The starting design was a nanobody of 122 residues, modelled against a PqqD family protein from Knoellia. It sat with its CDR3 loop running along a target strand, while CDR2 and part of the framework covered the neighbouring surface.

Target sequence: MKVQRRQDQVVDWLSRDGETIVLARRSIVRLSDVGAAVFALTERPVDIEDLARGLEAEFGPPGSGSALAATTDAVTELVRHGVVRRSE

Starting nanobody: QVQLQESGGGLVQAGGSLRLSCAASGRTSSINVVGWFRQAPGKEREFVAAVFLSTGITYNADSVKGRFTISRDNAKNTVSLQMNSLKPEDTAVYYCAALLKGSSTFSTVDYWGQGTQVTVSS

This is the structural model for those sequences.
Amino acid sequence: MKVQRRQDQVVDWLSRDGETIVLARRSIVRLSDVGAAVFALTERPVDIEDLARGLEAEFGPPGSGSALAATTDAVTELVRHGVVRRSE
Amino acid sequence: QVQLQESGGGLVQAGGSLRLSCAASGRTSSINVVGWFRQAPGKEREFVAAVFLSTGITYNADSVKGRFTISRDNAKNTVSLQMNSLKPEDTAVYYCAALLKGSSTFSTVDYWGQGTQVTVSS
Repeated sequence: MKVQRRQDQVVDWLSRDGETIVLARRSIVRLSDVGAAVFALTERPVDIEDLARGLEAEFGPPGSGSALAATTDAVTELVRHGVVRRSE
Repeated sequence: QVQLQESGGGLVQAGGSLRLSCAASGRTSSINVVGWFRQAPGKEREFVAAVFLSTGITYNADSVKGRFTISRDNAKNTVSLQMNSLKPEDTAVYYCAALLKGSSTFSTVDYWGQGTQVTVSS
């Protein structure tokens, strides 16, 4: 499974003062730190397991559960808002 | 809390103009972004334009670029959408939306207005 920005849905974004705001066709969203890292890392398609390793290297292990589960949750939220998509 | 109230909608001939206003009240200093969305019957809500209040930077959807202008009036806590060269496909309910300031937390539009109808007749 790969993850990539929905370039067809993302109008633009702004990163300033520790915030990342994405303007999408159907929503305006402020990303969490993890979400912003997912957004930054997925300009090209990235395997979700590689994404999870990259996030764990940056943020350390999650407080509970696995890095893959936490990454999957963050990706799912971004998919719901048209920020990223999954591909096979 | 923030309350948003749209005004300025109505019926207009194709090629005409309307100016929508979004008046904000309550804790307005906490607002980071104000946007306009629209929803036509049977369609999903879509982004129209936004302004970042800290910088004044604005964005327009491609479908309205060159025709619509979003602007802010900080003295009146209002954001306006000037809509020129209106087309029948611009017919929709227009919603004002606000995203609050924050850091490191996921959020989406925090407040929506009630909506104002814009109808463009041919």

Residues are numbered sequentially along each chain, without an antibody numbering scheme. The binder's Ser107 and Val109 paired backbone to backbone with the target's Arg30 and Ile28. Its Val33, Ala50, Phe52 and Leu99 covered a hydrophobic patch formed by target Leu14, Ile21, Leu23 and Ile28, and its framework Glu44 and Glu46 made salt bridges to target Arg26 and Arg25.

Every structure and outcome here was computed, and none was confirmed by experiment. Each round added mutations to the best design so far, called the reference.

Round 1 tried G102L/S104T, and the predicted binding verdict was much worse. In the reference, Gly102 had made a backbone hydrogen bond to target Glu19, and Ser104 had hydrogen-bonded to target Asp33. The variant could not be placed reliably, so its contacts offered no explanation.

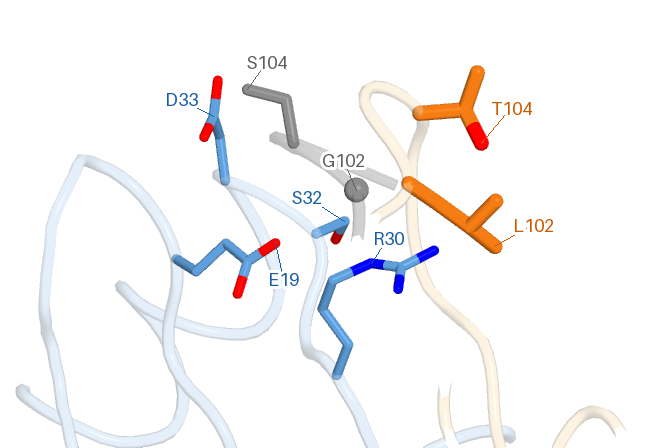
G102L/S104T laid onto the reference pose near target Glu19, Arg30 and Asp33, with old side chains gray, new ones orange and target residues blue. Throughout, dashed lines are the polar contacts of just the one model drawn; the text follows the consensus of the predictions, so the two can differ.

In round 2, T105V/S107N seemed to hurt predicted binding. Both original residues had hydrogen-bonded to target Arg30. Valine lacks threonine's hydroxyl, which may have cost one of those bonds, but the new pose was too uncertain to tell.

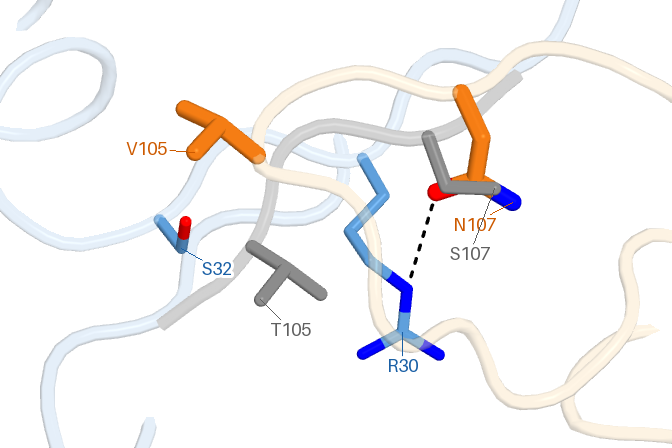
T105V/S107N beside target Arg30 and Ser32.

Binding-wise, round 3's F52E/S104G variant was predicted to be greatly improved. Phe52 had rested on target Leu14, Ile21 and Leu23, whereas Glu52 formed a salt bridge with target Arg16. Gly104 gave up the serine's hydrogen bond and only brushed target Ser32 and Asp33. A charge pair at the edge of the hydrophobic patch plausibly outweighed the lost ring, though the glycine may also have eased the loop's fit. This became the reference.

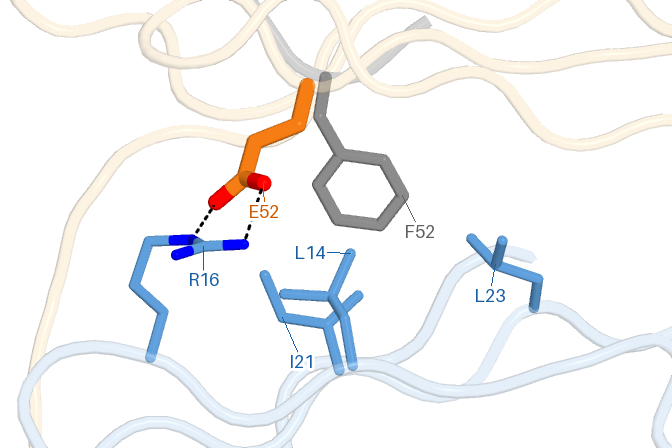
F52E among target Leu14, Arg16, Ile21 and Leu23.

Round 4 brought Y59K/T108D, a predicted improvement on the reference. Lys59 kept the tyrosine's contacts with target Asp12, Leu14 and Leu23 and added a salt bridge to Asp12. Lysine suits such a spot because its long carbon stem can lie against leucines while its tip meets an acid. Asp108 touched target His81, as the threonine had. The pair was carried forward, despite the loss of the binder's hydrogen bonds to target Glu19.

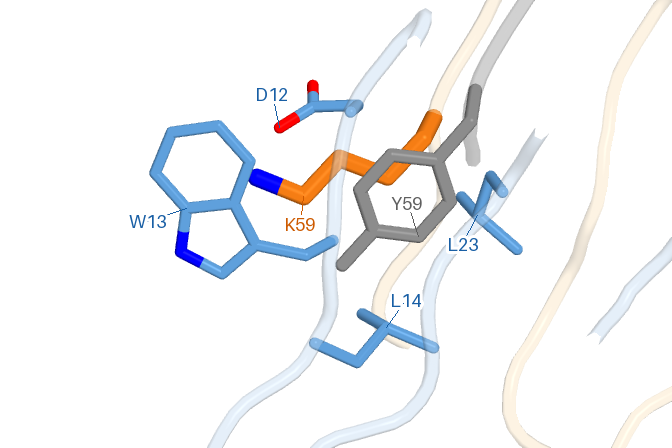
Y59K with target Asp12, Trp13, Leu14 and Leu23.

As I read the prediction, round 5's L99W/S107Q was a large loss for binding. Leu99 had nestled against target Ile21, Ile28 and Arg30, and Ser107 had paired with the Arg30 backbone. Both replacements were bulkier and may have crowded that region, although no dependable pose emerged to show it.

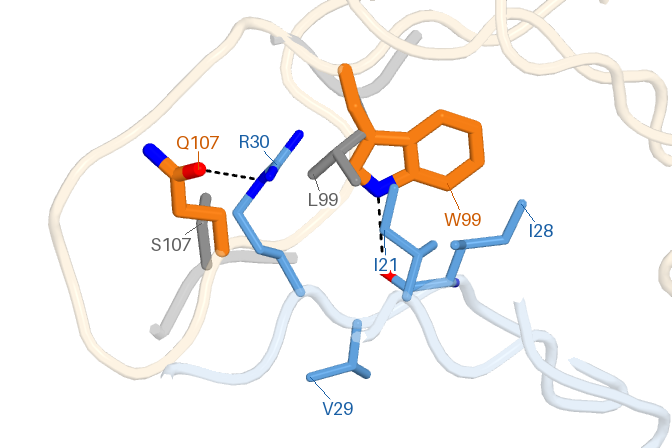
L99W/S107Q near target Ile21, Ile28, Val29 and Arg30.

For round 6, the model said L99D/L100Y weakened the interface severely. Asp99 gained a salt bridge to target Arg30 but abandoned the leucine's contacts with Ile21 and Ile28. Tyr100 lost the backbone hydrogen bond to Arg30, and the binder's Thr105 let go of that arginine too. The new charge pair apparently could not repay the lost packing and hydrogen bonds.

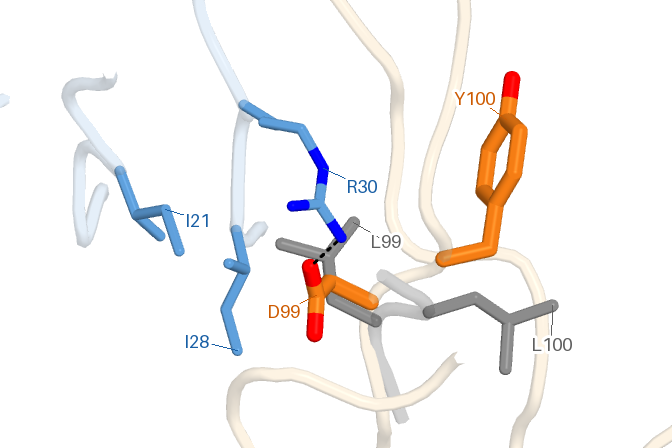
L99D/L100Y with target Ile21, Ile28 and Arg30.

Round 7 tested K59Y/F106K, and the computed verdict on binding was sharply worse. Restoring Tyr59 removed the salt bridge to target Asp12. Phe106 had lain among target Val29, Leu31, Glu77, Leu78 and His81, but Lys106 left that site for Arg30, and neighbouring CDR3 hydrogen bonds rearranged. Either the missing bridge or the shifted loop could have been responsible.

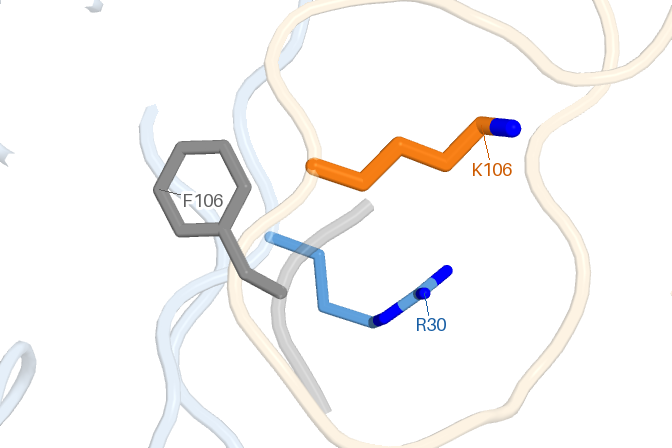
F106K beside target Arg30, with the old binder laid onto the new pose.

In round 8, I57V/F106Y seemed not to matter for predicted binding. Val57 still reached target Leu14. Tyr106 occupied much the same site as the phenylalanine, exchanging contact with target Val29 for Ser32. Both conservative mutations appeared to be tolerated, and the reference stayed as it was.

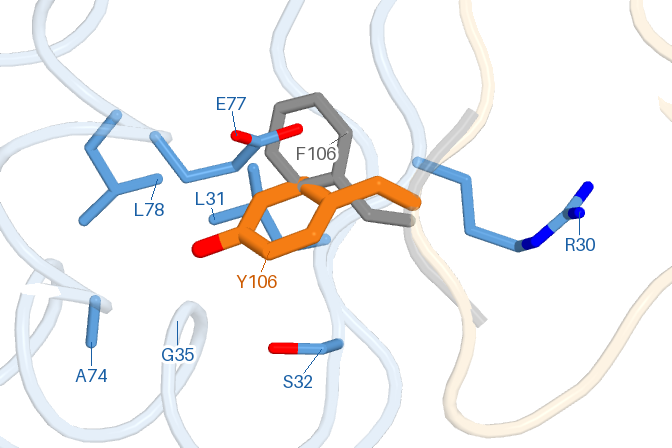
F106Y among target Leu31, Ser32, Glu77 and Leu78.

In modelled binding, the K59N/F106L variant of round 9 was impaired. Asn59 replaced the salt bridge to target Asp12 with a hydrogen bond and no longer reached Leu14. Leu106 kept target Leu31, Glu77 and His81 but lost Val29 and Leu78. Each smaller side chain covered less of its site, a likely reason for the decline.

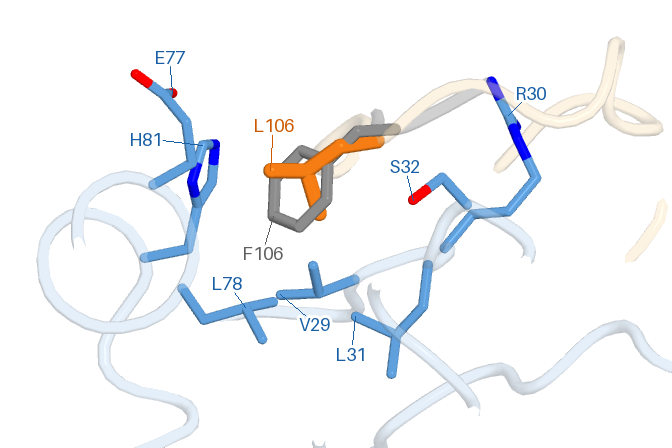
F106L with target Val29, Leu31, Glu77, Leu78 and His81.

Round 10 introduced T105E/F106E/S107G, a computed step up from the reference. Glu105 kept the backbone hydrogen bond to target Arg30 and formed a salt bridge with it. Glu106 stayed against target Leu31, Leu78 and His81 while adding hydrogen bonds to Ser32, so this site did not appear to require a ring. Gly107 preserved the backbone pairing with Arg30. The added polar contacts probably helped, though no single mutation could be credited, and all three entered the reference.

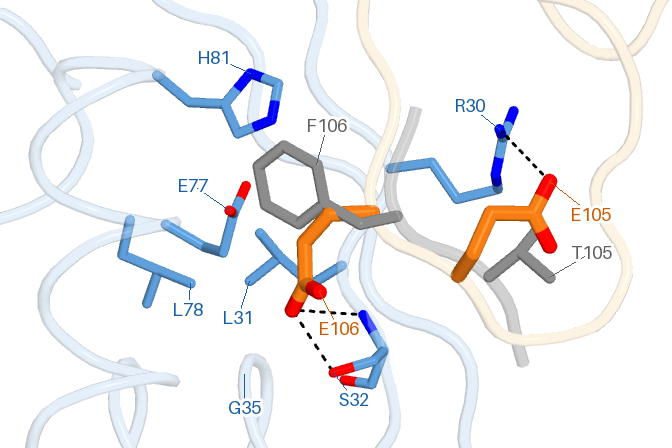
T105E/F106E near target Arg30, Leu31, Ser32, Leu78 and His81.

By my reading, N32W/G107V in round 11 was a heavy loss for predicted binding. Trp32 traded the asparagine's hydrogen bond to target Arg16 for contact with Glu19, Ile21 and Arg30. Val107 kept the backbone pairing and also pressed against Arg30. Elsewhere the binder lost Glu46's salt bridge to target Arg25 and some hydrophobic packing, suggesting that the extra bulk had nudged it out of place.

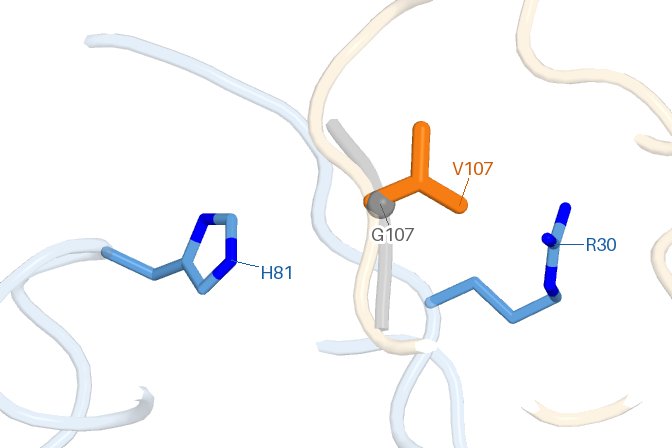
G107V with target Arg30 and His81.

According to the model, round 12's L100M/G102V/G104F weakened the interface. Met100 retained its backbone bond to target Arg30. Where the glycines had only grazed the target, Val102 now engaged Arg30 and Phe104 lay against Gly18 and Asp33. However, the binder's Glu105 lost its salt bridge to Arg30, and its Val33 and Ile57 lost packing, which may have cost more than the new contacts supplied.

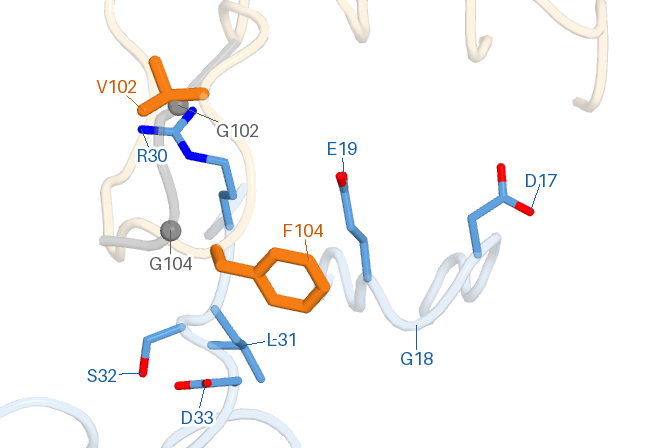
G102V/G104F near target Gly18, Arg30 and Asp33.

Round 13 made K59Y/E106H, and the verdict was that predicted binding worsened. Tyr59 again kept the packing but forfeited the salt bridge to target Asp12. His106 hydrogen-bonded to target His81 and the Arg30 backbone in place of the glutamate's bonds to Ser32. Each removal of Lys59 had now accompanied a decline, but always alongside a mutation at 106, so the effects could not be separated.

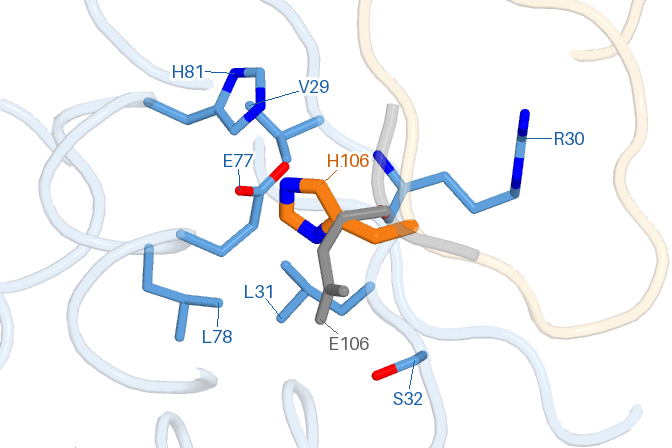
E106H among target Arg30, Ser32, Glu77 and His81.

In round 14, N32L/G107N/D108N appeared to harm modelled binding. Leu32 touched target Ile21 instead of hydrogen-bonding to Arg16, while the binder's Leu99 lost its own contact with Ile21. Asn107 maintained the backbone pairing, and Asn108 kept target Val29 but lost His81. Several small losses may have added up.

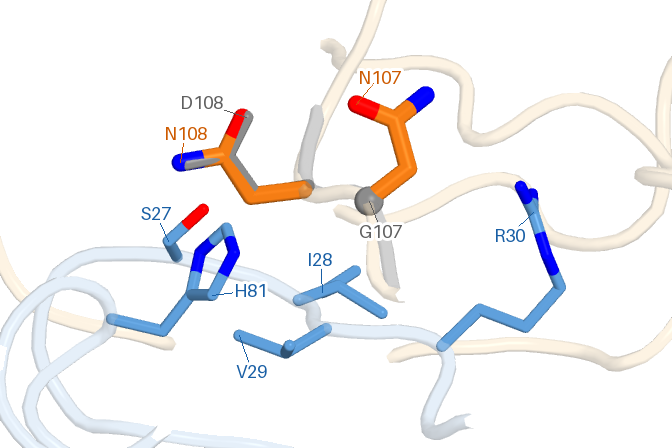
G107N/D108N along target Ile28, Val29 and Arg30, near His81.

As for binding, round 15's K101R/D108L variant was predicted to be impaired. Arg101 only skimmed target Arg30, like the lysine before it, and Leu108 touched the same Val29 and His81 as the aspartate. These local contacts did not explain the result. Farther off, the binder's Glu52 lost its salt bridge to target Arg16, and Glu106 swapped a hydrogen bond to target Ser32 for one to His81.

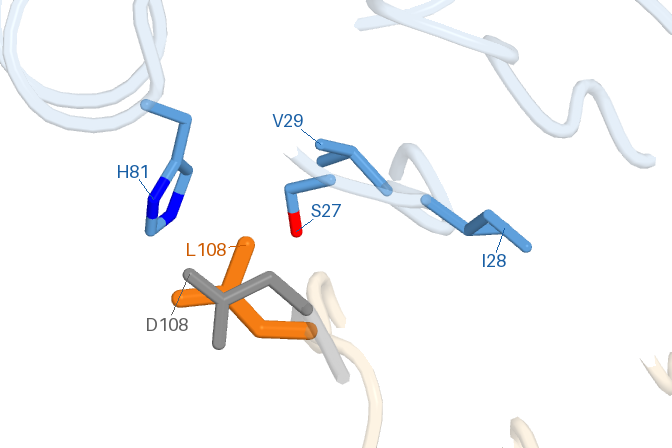
D108L beside target Ser27, Ile28, Val29 and His81.

Round 16 brought E106F/D108L, a predicted regression from the reference. Phe106 contacted target Val29, Glu77 and His81 but could not make the glutamate's hydrogen bonds to Ser32. Leu108 kept the aspartate's neighbours, while the binder's Val33 came away from target Ile21 and Ile28. This stretch of CDR3 seemed better served by the two acids than by two hydrophobic residues.

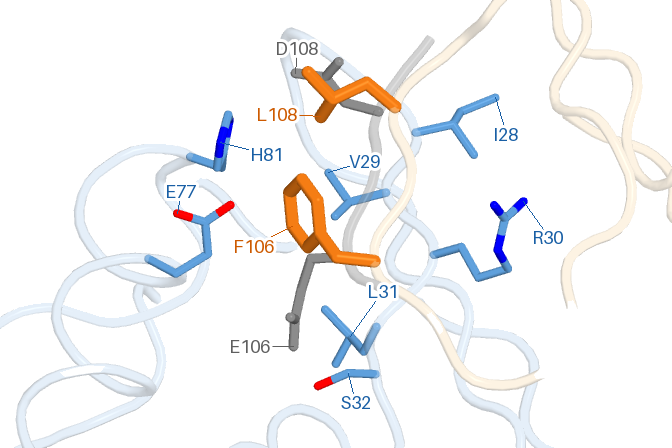
E106F/D108L with target Val29, Ser32, Glu77 and His81.

The way I saw it, A50L/G107R in round 17 was a major loss for expected binding. Leu50 extended the alanine's contact with target Leu23 to Ile28, but the binder's Val33 lost its packing and its Glu46 lost the bridge to target Arg25. Arg107 kept the backbone pairing while placing a positive charge beside target Arg30. Crowding and repulsion were both plausible causes.

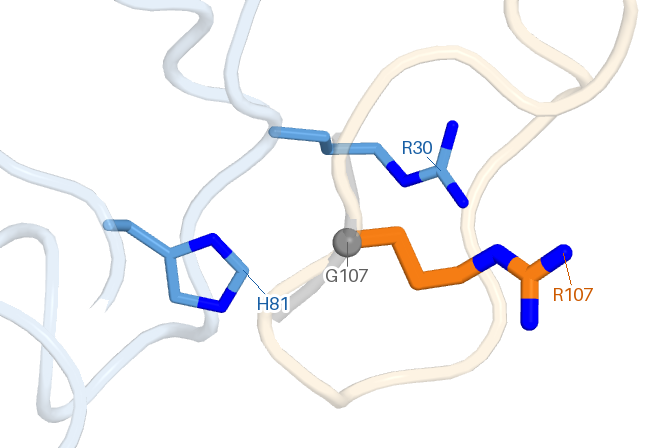
G107R near target Arg30 and His81.

The best design overall was the reference established in round 10, carrying F52E/Y59K/S104G/T105E/F106E/S107G/T108D. It was predicted to bind far better than the starting nanobody, and its interface was modelled with confidence.

Final nanobody: QVQLQESGGGLVQAGGSLRLSCAASGRTSSINVVGWFRQAPGKEREFVAAVELSTGITKNADSVKGRFTISRDNAKNTVSLQMNSLKPEDTAVYYCAALLKGSGEEGDVDYWGQGTQVTVSS

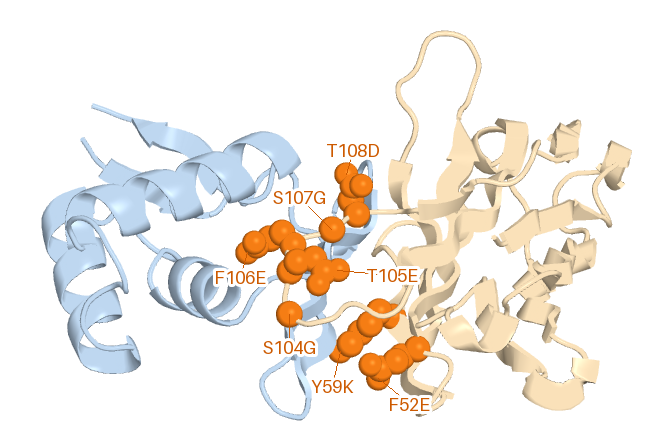
The whole final complex, with the target pale blue, the binder pale orange and side chains that differ from the start as orange spheres.

Against this target, the predictions favored a hydrophobic centre and a paired backbone, surrounded by complementary charges. The binder's Val33, Phe37, Phe47, Ala50 and Leu99 covered target Ile21, Leu23 and Ile28, while Gly107 and Val109 paired with the target strand. Glutamates at binder positions 44, 46, 52 and 105 met target Arg26, Arg25, Arg16 and Arg30 respectively, and Lys59 met target Asp12. Binder position 106 accommodated phenylalanine or tyrosine, but the best design used a glutamate that both packed and hydrogen-bonded to target Ser32, with an aspartate nearby at 108.

Because mutations always came in groups, preferences at single positions remained inferences. With that caution, the predictions favored keeping leucine at binder position 99, lysine at 59, asparagine at 32 and glycines at 102 and 104. They disfavored anything larger than serine at 107, new positive charge beside target Arg30, and added bulk that won local contacts at the expense of existing salt bridges and packing.